The target is 3-dehydroquinate dehydratase.

Target sequence: MMRAAVLHGPNLNRLGKRRPDKYGHATLADIERDIDDTAARIGVAVQHFQSNHEGSLIDWLHERQDALDLIVVNPAGLTPYGYSLLDALNDTGLPFAVVHISPFAAVDGRTREDIFAASATVYASGMGWRGYAHALEALTAKVTRTPAPGSDGLRERPQALDDTLT

Starting minibinder sequence: MKEPAEILSAIVYRDKNGRTTVDVETEEDEFQLGVRLDSPEETYELDVELKNGQYLRVVLSLDEDGEPAAEVEVIDR

Folding the sequences together gives this model.
Amino acid sequence: MMRAAVLHGPNLNRLGKRRPDKYGHATLADIERDIDDTAARIGVAVQHFQSNHEGSLIDWLHERQDALDLIVVNPAGLTPYGYSLLDALNDTGLPFAVVHISPFAAVDGRTREDIFAASATVYASGMGWRGYAHALEALTAKVTRTPAPGSDGLRERPQALDDTLT
Amino acid sequence: MKEPAEILSAIVYRDKNGRTTVDVETEEDEFQLGVRLDSPEETYELDVELKNGQYLRVVLSLDEDGEPAAEVEVIDR
Repeated sequence: MMRAAVLHGPNLNRLGKRRPDKYGHATLADIERDIDDTAARIGVAVQHFQSNHEGSLIDWLHERQDALDLIVVNPAGLTPYGYSLLDALNDTGLPFAVVHISPFAAVDGRTREDIFAASATVYASGMGWRGYAHALEALTAKVTRTPAPGSDGLRERPQALDDTLT
Repeated sequence: MKEPAEILSAIVYRDKNGRTTVDVETEEDEFQLGVRLDSPEETYELDVELKNGQYLRVVLSLDEDGEPAAEVEVIDR
């Protein structure tokens, strides 16, 4: 059974209480229940953790990373400057997905950069709170399809060819 | 709502980080989905709930030449 962590960054504990016109009415608990339902359907064990403190997210990950296979993270307000959390994610060596409830590029991306995007296997932005479940499912499917040794195990890697998208 | 949402744009590309990515805009929604796909056998289909309560079916894949491909269709569910 694949083991996943879903990390929720700052202020996400306030979902359902602030800006329902932007984020909807679902609470964090509702979102976690939806993620858990998806996880049960696809055979994934999930642990959730939310903090308003970058260091607490890092410490939680340090304590649990050896028992994990996948990470889904919504860095929230840490997105343009949470390099310490990003370093911790990269240091796990685990594949991770980035989720934003609102469209990051349309709201924040014109004046801020998403530093987490470069390392993410899955990127889901603007799908509302269901984006977590989508990202978990996509990431899980990608990891479970890792080629067996000796099949078509080419070392070629796709190259980014479009320098204008940066 | 009885009329389907109108897809204003759906742009598929390989982003600078190697993911197969689609940027979708409808009249009321704007979202991006990117997944790292490494073979033509990998296909991901997602039903994304739009603000008007309708769903957008998004399918990400690689075509015969290994290039990014997407199918995007409004469905009423």

Every structure here is a computational prediction, and every effect is calculated from the modelled interface rather than measured.

## Mutant 1: Tyr13→Met

Tyr13→Met, in the binder's first strand, is predicted to be tolerated. Neither tyrosine nor methionine keeps up any contact with the target, which probably explains why the swap matters so little. The starting design remains the parent sequence, on which the next mutant is built.

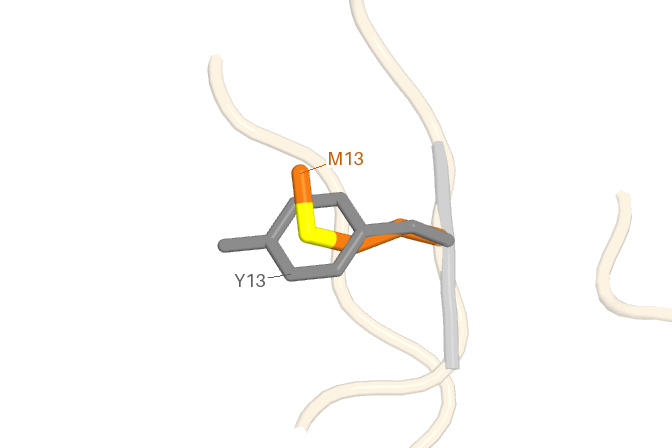
Tyr13→Met, with the old binder overlaid on the new pose, shows the old side chain in gray and the new in orange; target residues, blue in close-ups, are too distant to appear here. Each close-up shows one of several predicted models, with close polar atoms joined by dashes; a bond that most other predictions lack is treated as absent in the text.

## Mutant 2: Glu42→Trp

The loop substitution Glu42→Trp comes out neutral in the prediction and is not kept. Glutamate forms a salt bridge with target Lys142, whereas tryptophan only grazes target Arg145. The binder shifts, and its Arg36 loses a backbone hydrogen bond to Lys142. The contacts leave unclear why these losses cost so little.

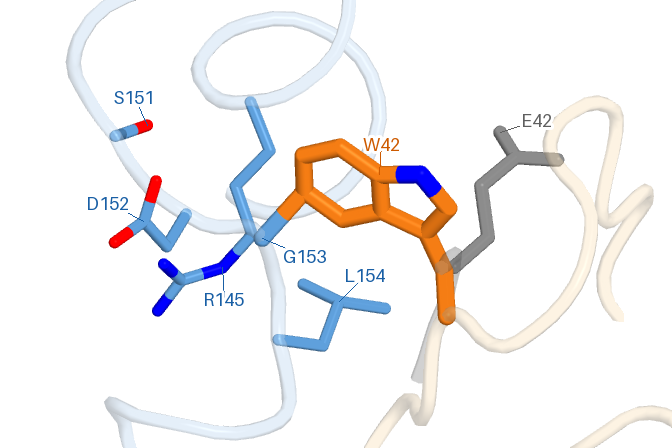
Glu42→Trp, with the old binder overlaid on the new pose, beside target Arg145 and Ser151 through Leu154.

## Mutant 3: Asp38→Trp and Asp47→Gln

Combining Asp38→Trp in a loop with Asp47→Gln in the fourth strand is predicted to be damaging. Tryptophan rests against target Lys142 but cannot reproduce aspartate's salt bridge to it. Position 47 only skims target His134 either way, and binder Arg36 gains a hydrogen bond to the backbone of target Ala118. The lost charge pair is a plausible cause, though neither substitution is tested alone.

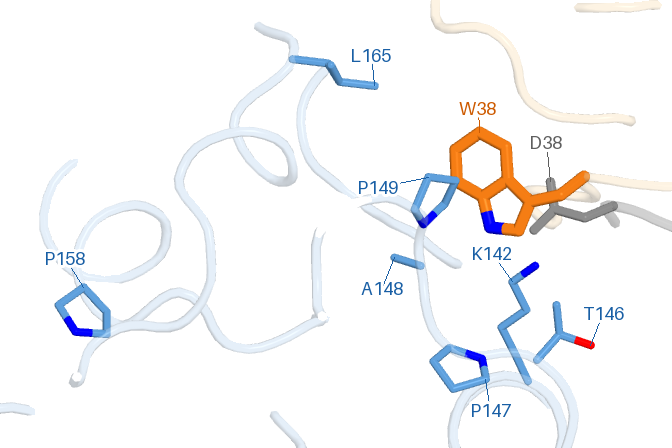
Asp38→Trp among target residues including Lys142, Thr146 and Pro147.

## Mutant 4: Glu49→His and Leu56→Ala

Glu49→His in the fourth strand and Leu56→Ala in the fifth are together predicted to be advantageous. Position 49 gives up a salt bridge with target Arg130. In a shifted pose, the histidine lies against that arginine while its backbone hydrogen-bonds to target His134. Position 56 has no lasting target contact before or after, but could act through the fold, so the credit belongs to the pair. Both enter the parent sequence.

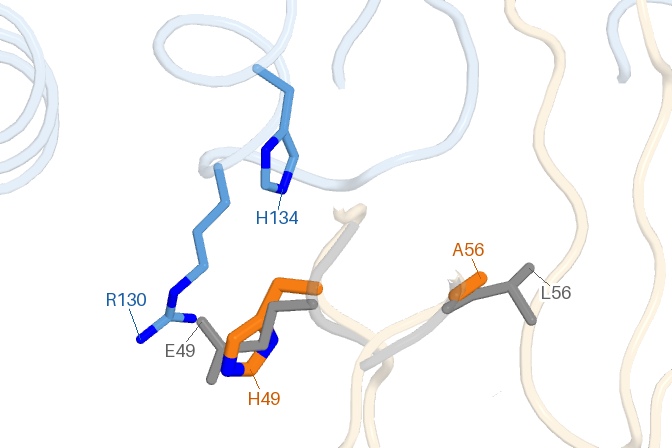
Glu49→His and Leu56→Ala, with the old binder overlaid on the new pose, and target Arg130 and His134.

## Mutant 5: Glu30→Pro

The prediction for Glu30→Pro, in the third strand, is damaging. Glutamate only brushes target Pro103, Ser125 and Gly126, while proline settles against target Pro103 and Ala106. Closer contact does not account for the setback. Proline lacks a backbone NH and restricts the chain's geometry, so it may suit this strand poorly.

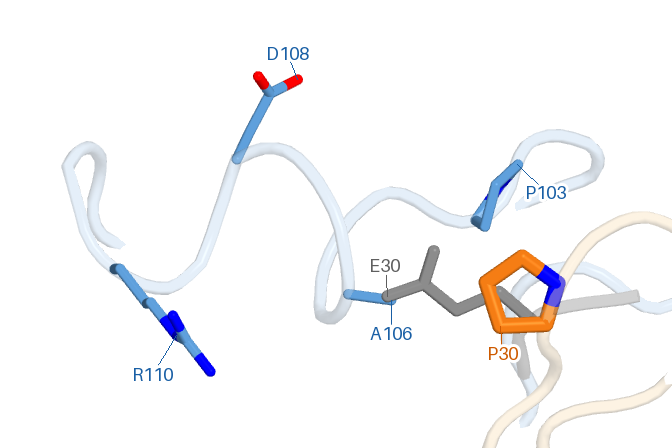
Glu30→Pro with target Pro103, Ala106, Asp108 and Arg110.

## Mutant 6: Arg19→Asn

In the second strand, Arg19→Asn is predicted to be severely damaging. Arginine hydrogen-bonds to the target backbone at Ala117 and Ala120 and lies against target Val122 and Tyr123. Asparagine, apparently too short for the job, hardly reaches the two alanines. The pose also moves, and binder Arg36 loses its own hydrogen bond to Ala120.

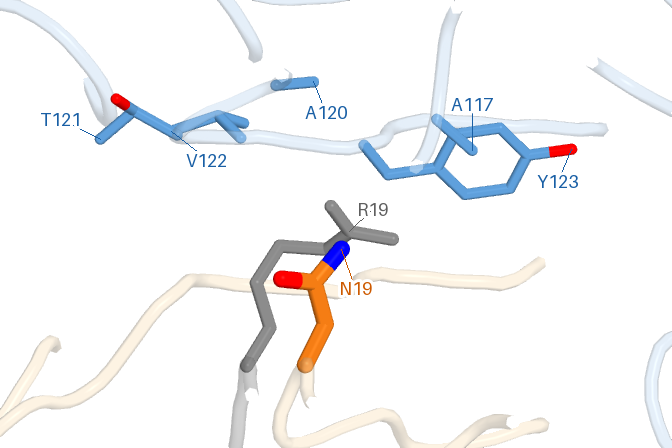
Arg19→Asn with target Ala117 and Ala120 through Tyr123.

## Mutant 7: Gln32→Tyr

A strongly damaging effect is predicted for Gln32→Tyr in the third strand. Both residues touch target Tyr123 and pair backbone to backbone with target Ser125, and tyrosine adds contact with target Ala105. No lost contact explains so large a penalty, although the rigid ring may be harder to accommodate than a flexible glutamine.

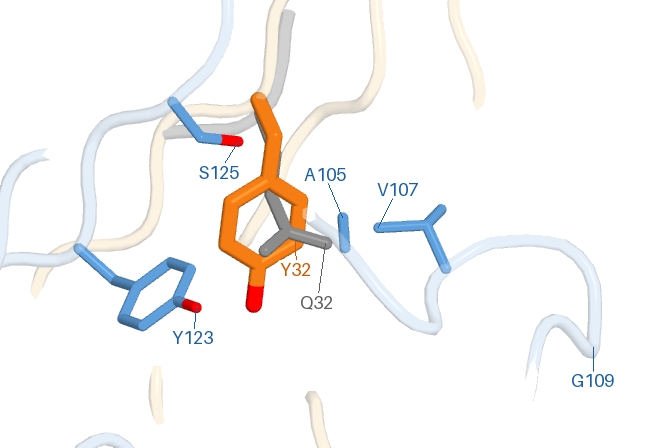
Gln32→Tyr near target residues including Ala105, Tyr123 and Ser125.

## Mutant 8: Asp38→Glu and Glu42→Met

Two loop substitutions, Asp38→Glu and Glu42→Met, are jointly predicted to be damaging. Position 38 keeps its salt bridge to target Lys142, while position 42 trades its own for packing against target Lys142 and Arg145. Binder Arg36 also loses its backbone hydrogen bond to that lysine. Since Glu42→Trp tolerates the same losses, the longer acid at 38 may contribute, but the two effects cannot be separated.

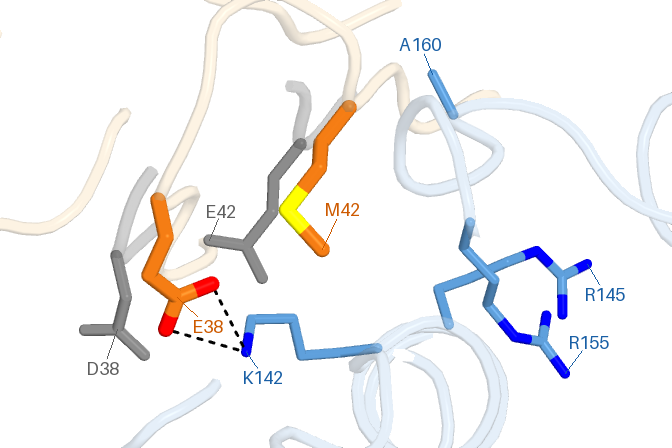
Asp38→Glu and Glu42→Met with target Lys142, Arg145, Arg155 and Ala160.

## Mutant 9: Arg19→Gln

Arg19→Gln is predicted to be damaging, though less so than asparagine at the same site. Glutamine preserves the hydrogen bonds to the backbone of target Ala117 and Ala120, but loses arginine's packing against target Val122 and Tyr123. New contacts from binder Arg36 to target Ala118 and binder Leu46 to target Ala138 do not compensate. The series suggests that both reach and packing count at position 19.

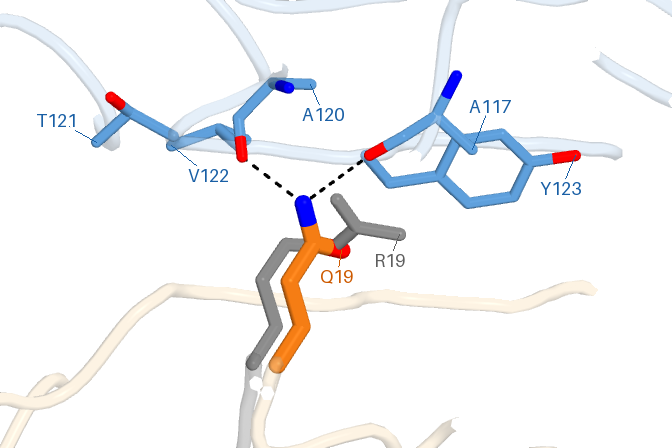
Arg19→Gln beside target Ala117 and Ala120 through Tyr123.

## Mutant 10: Lys16→His and His49→Trp

Pairing the loop substitution Lys16→His with His49→Trp gives a damaging prediction. Lysine's salt bridge to target Glu113 disappears, and the shorter, mostly neutral histidine finds no stable partner. Despite a shift in pose, Trp49 retains the contact with target Arg130 and the backbone hydrogen bond to target His134. That points toward the lost salt bridge, without ruling out a cost from the bulkier ring.

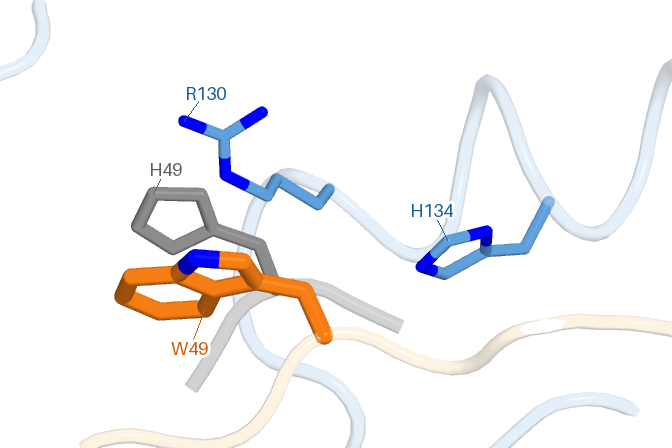
His49→Trp with target Arg130 and His134.

## Mutant 11: Thr43→Arg

Thr43→Arg, in the loop before the fourth strand, is predicted to be advantageous. Threonine makes only glancing contact with target Glu156, and arginine ends up near target Arg157, where like charges would ordinarily repel. The contacts therefore do not explain the gain. Arg43 joins the parent sequence.

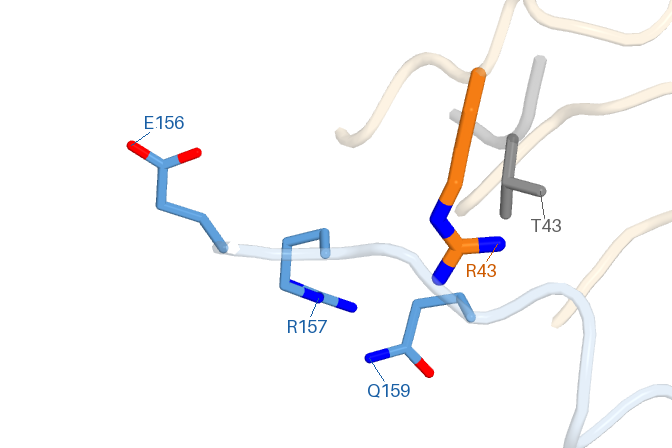
Thr43→Arg with target Glu156, Arg157 and Gln159.

## Mutant 12: Asn17→Glu and Asp47→Ser

Together, Asn17→Glu in a loop and Asp47→Ser in the fourth strand are predicted to be highly damaging. Glutamate keeps asparagine's contact with target Ala118 and adds target Ala117, but alanines offer nothing to balance its charge. In the current parent sequence, the Asp47 backbone hydrogen-bonds to target His134, which serine scarcely touches. The unpaired charge, the lost bond or both could be responsible.

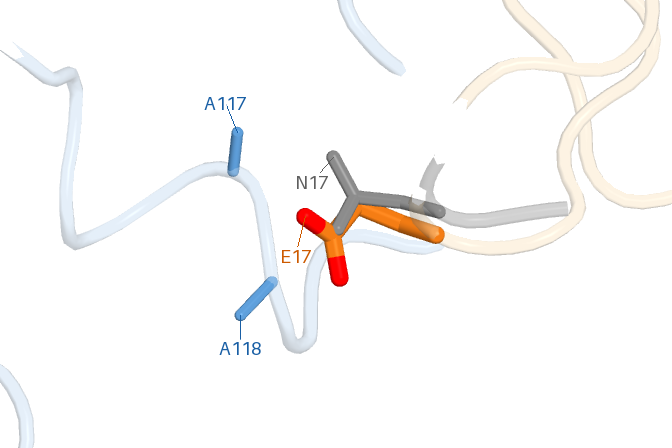
Asn17→Glu beside target Ala117 and Ala118.

## Mutant 13: Asp47→Glu

On its own, Asp47→Glu is predicted to be damaging. The charge is unchanged, but the binder shifts and the backbone hydrogen bond to target His134 fades to a light touch. Serine also lacks this bond, so aspartate may help indirectly, by favoring a pose that lets the backbone make it.

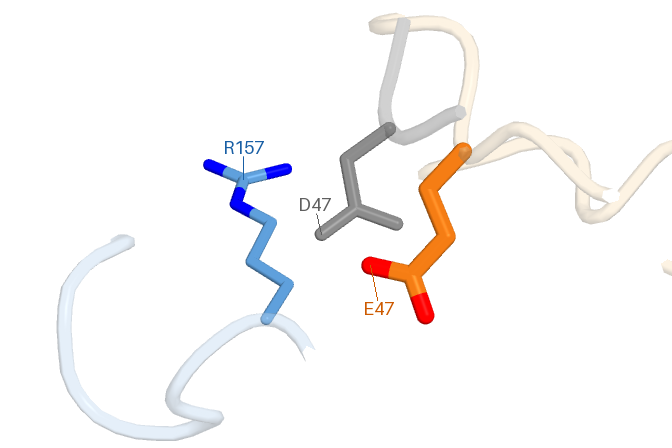
Asp47→Glu with target Arg157.

## Mutant 14: Arg36→Val

For Arg36→Val, just past the third strand, the predicted effect is damaging. Valine still sits against target Thr121 and keeps the backbone hydrogen bonds to target Thr121 and Lys142. Its nonpolar side chain, however, cannot donate arginine's hydrogen bond to the backbone of target Ala120, which may be part of the cost.

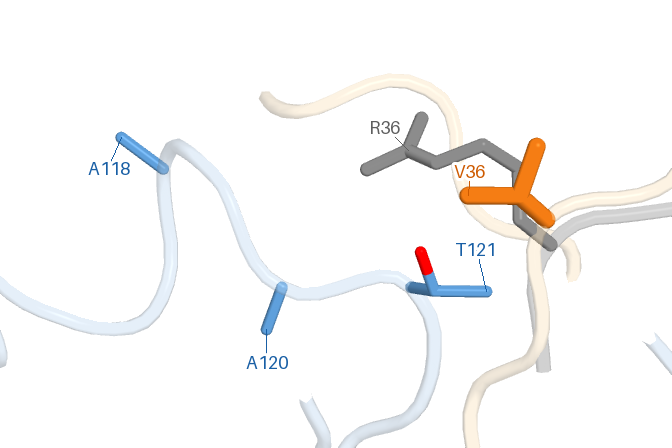
Arg36→Val with target Ala118, Ala120 and Thr121.

## Mutant 15: Tyr44→Leu

In the fourth strand, Tyr44→Leu is predicted to be advantageous. Tyrosine leans on Ala141 and Lys142 of a target helix, whereas leucine meets Ala138, a turn earlier. Binder Val35 gains contact with Lys142, although binder Arg36 loses its hydrogen bond to target Ala120. The smaller hydrophobic side chain may fit the helix well enough to outweigh that loss. Leu44 is carried into the parent sequence.

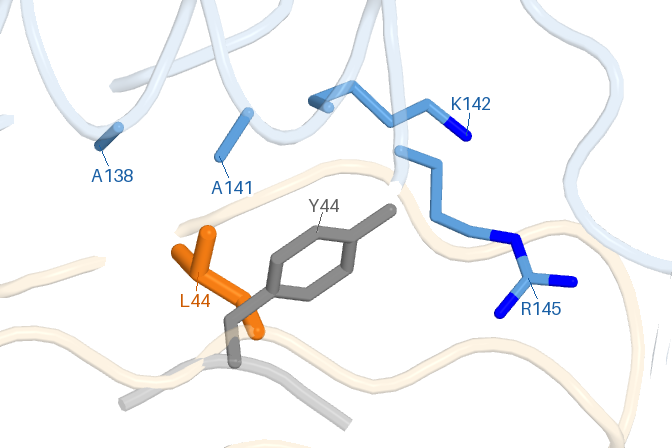
Tyr44→Leu with target Ala138, Ala141, Lys142 and Arg145.

## Mutant 16: Glu30→His and Leu46→Phe

The strand substitutions Glu30→His and Leu46→Phe are predicted to be very damaging as a pair. Histidine loses the contact that glutamate now makes with target Ala106 and merely brushes target Pro103 and Gly126. Leucine spans target His134, Glu137 and Ala138, but phenylalanine keeps only Ala138.

Elsewhere, binder Leu44 moves from Ala138 to target Lys142 and Arg145, binder Gln32 loses target Tyr123, and binder Arg19 regains target Val122. The phenyl ring may be crowding Leu44 aside, though the histidine could share the blame.

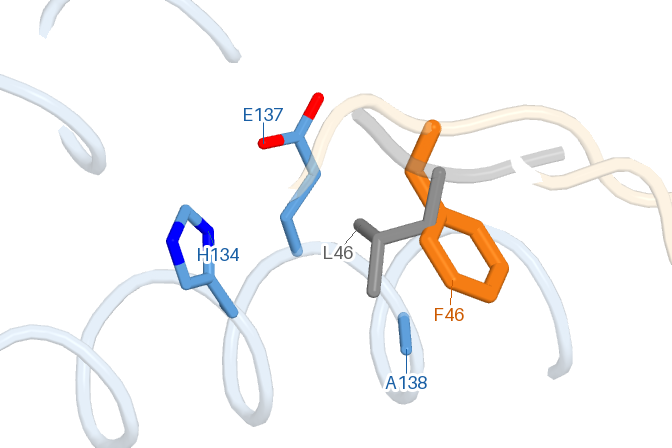
Leu46→Phe with target His134, Glu137 and Ala138.

## The best design and what the target wants

Mutant 15 is the best of the series, with a predicted interface that is confidently modelled and far better than the starting one. It carries Thr43→Arg, Tyr44→Leu, Glu49→His and Leu56→Ala.

Final sequence: MKEPAEILSAIVYRDKNGRTTVDVETEEDEFQLGVRLDSPEERLELDVHLKNGQYARVVLSLDEDGEPAAEVEVIDR

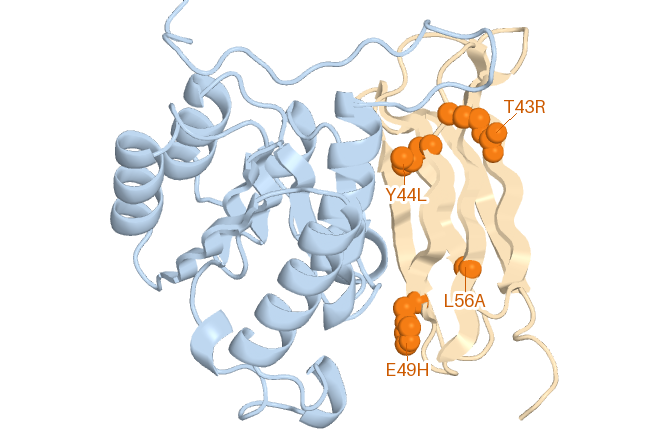
The whole final complex, with the target in pale blue, the binder in pale orange and side chains that differ from the start as orange spheres.

The predictions favor a binder that pairs with the target's strand, with the backbones of binder Gln32, Gly34 and Arg36 hydrogen-bonded to those of target Ser125, Tyr123 and Thr121. Hydrophobic side chains flank this seam: binder Phe31, Leu33 and Val48 gather around target Met127, and binder Val35 covers target Val122. Against the target helix bearing His134 and Ala138, the favored binder has leucines at 44 and 46, with Asp47 and His49 supplying backbone hydrogen bonds.

Among polar binder positions, 19 does best with arginine, which both reaches the target backbone and packs against the strand. Arginine also beats valine at 36 and, for unclear reasons, threonine at 43. The best design keeps salt bridges from binder Lys16 to target Glu113 and from binder Asp38 and Glu42 to target Lys142, although Glu42 appears replaceable.

The predictions argue against shorter side chains at 19, proline at 30, tyrosine at 32 and glutamate at 47. Histidine at 16, glutamate at 17, tryptophan at 38 and phenylalanine at 46 also look unfavorable, but that evidence comes only from paired substitutions.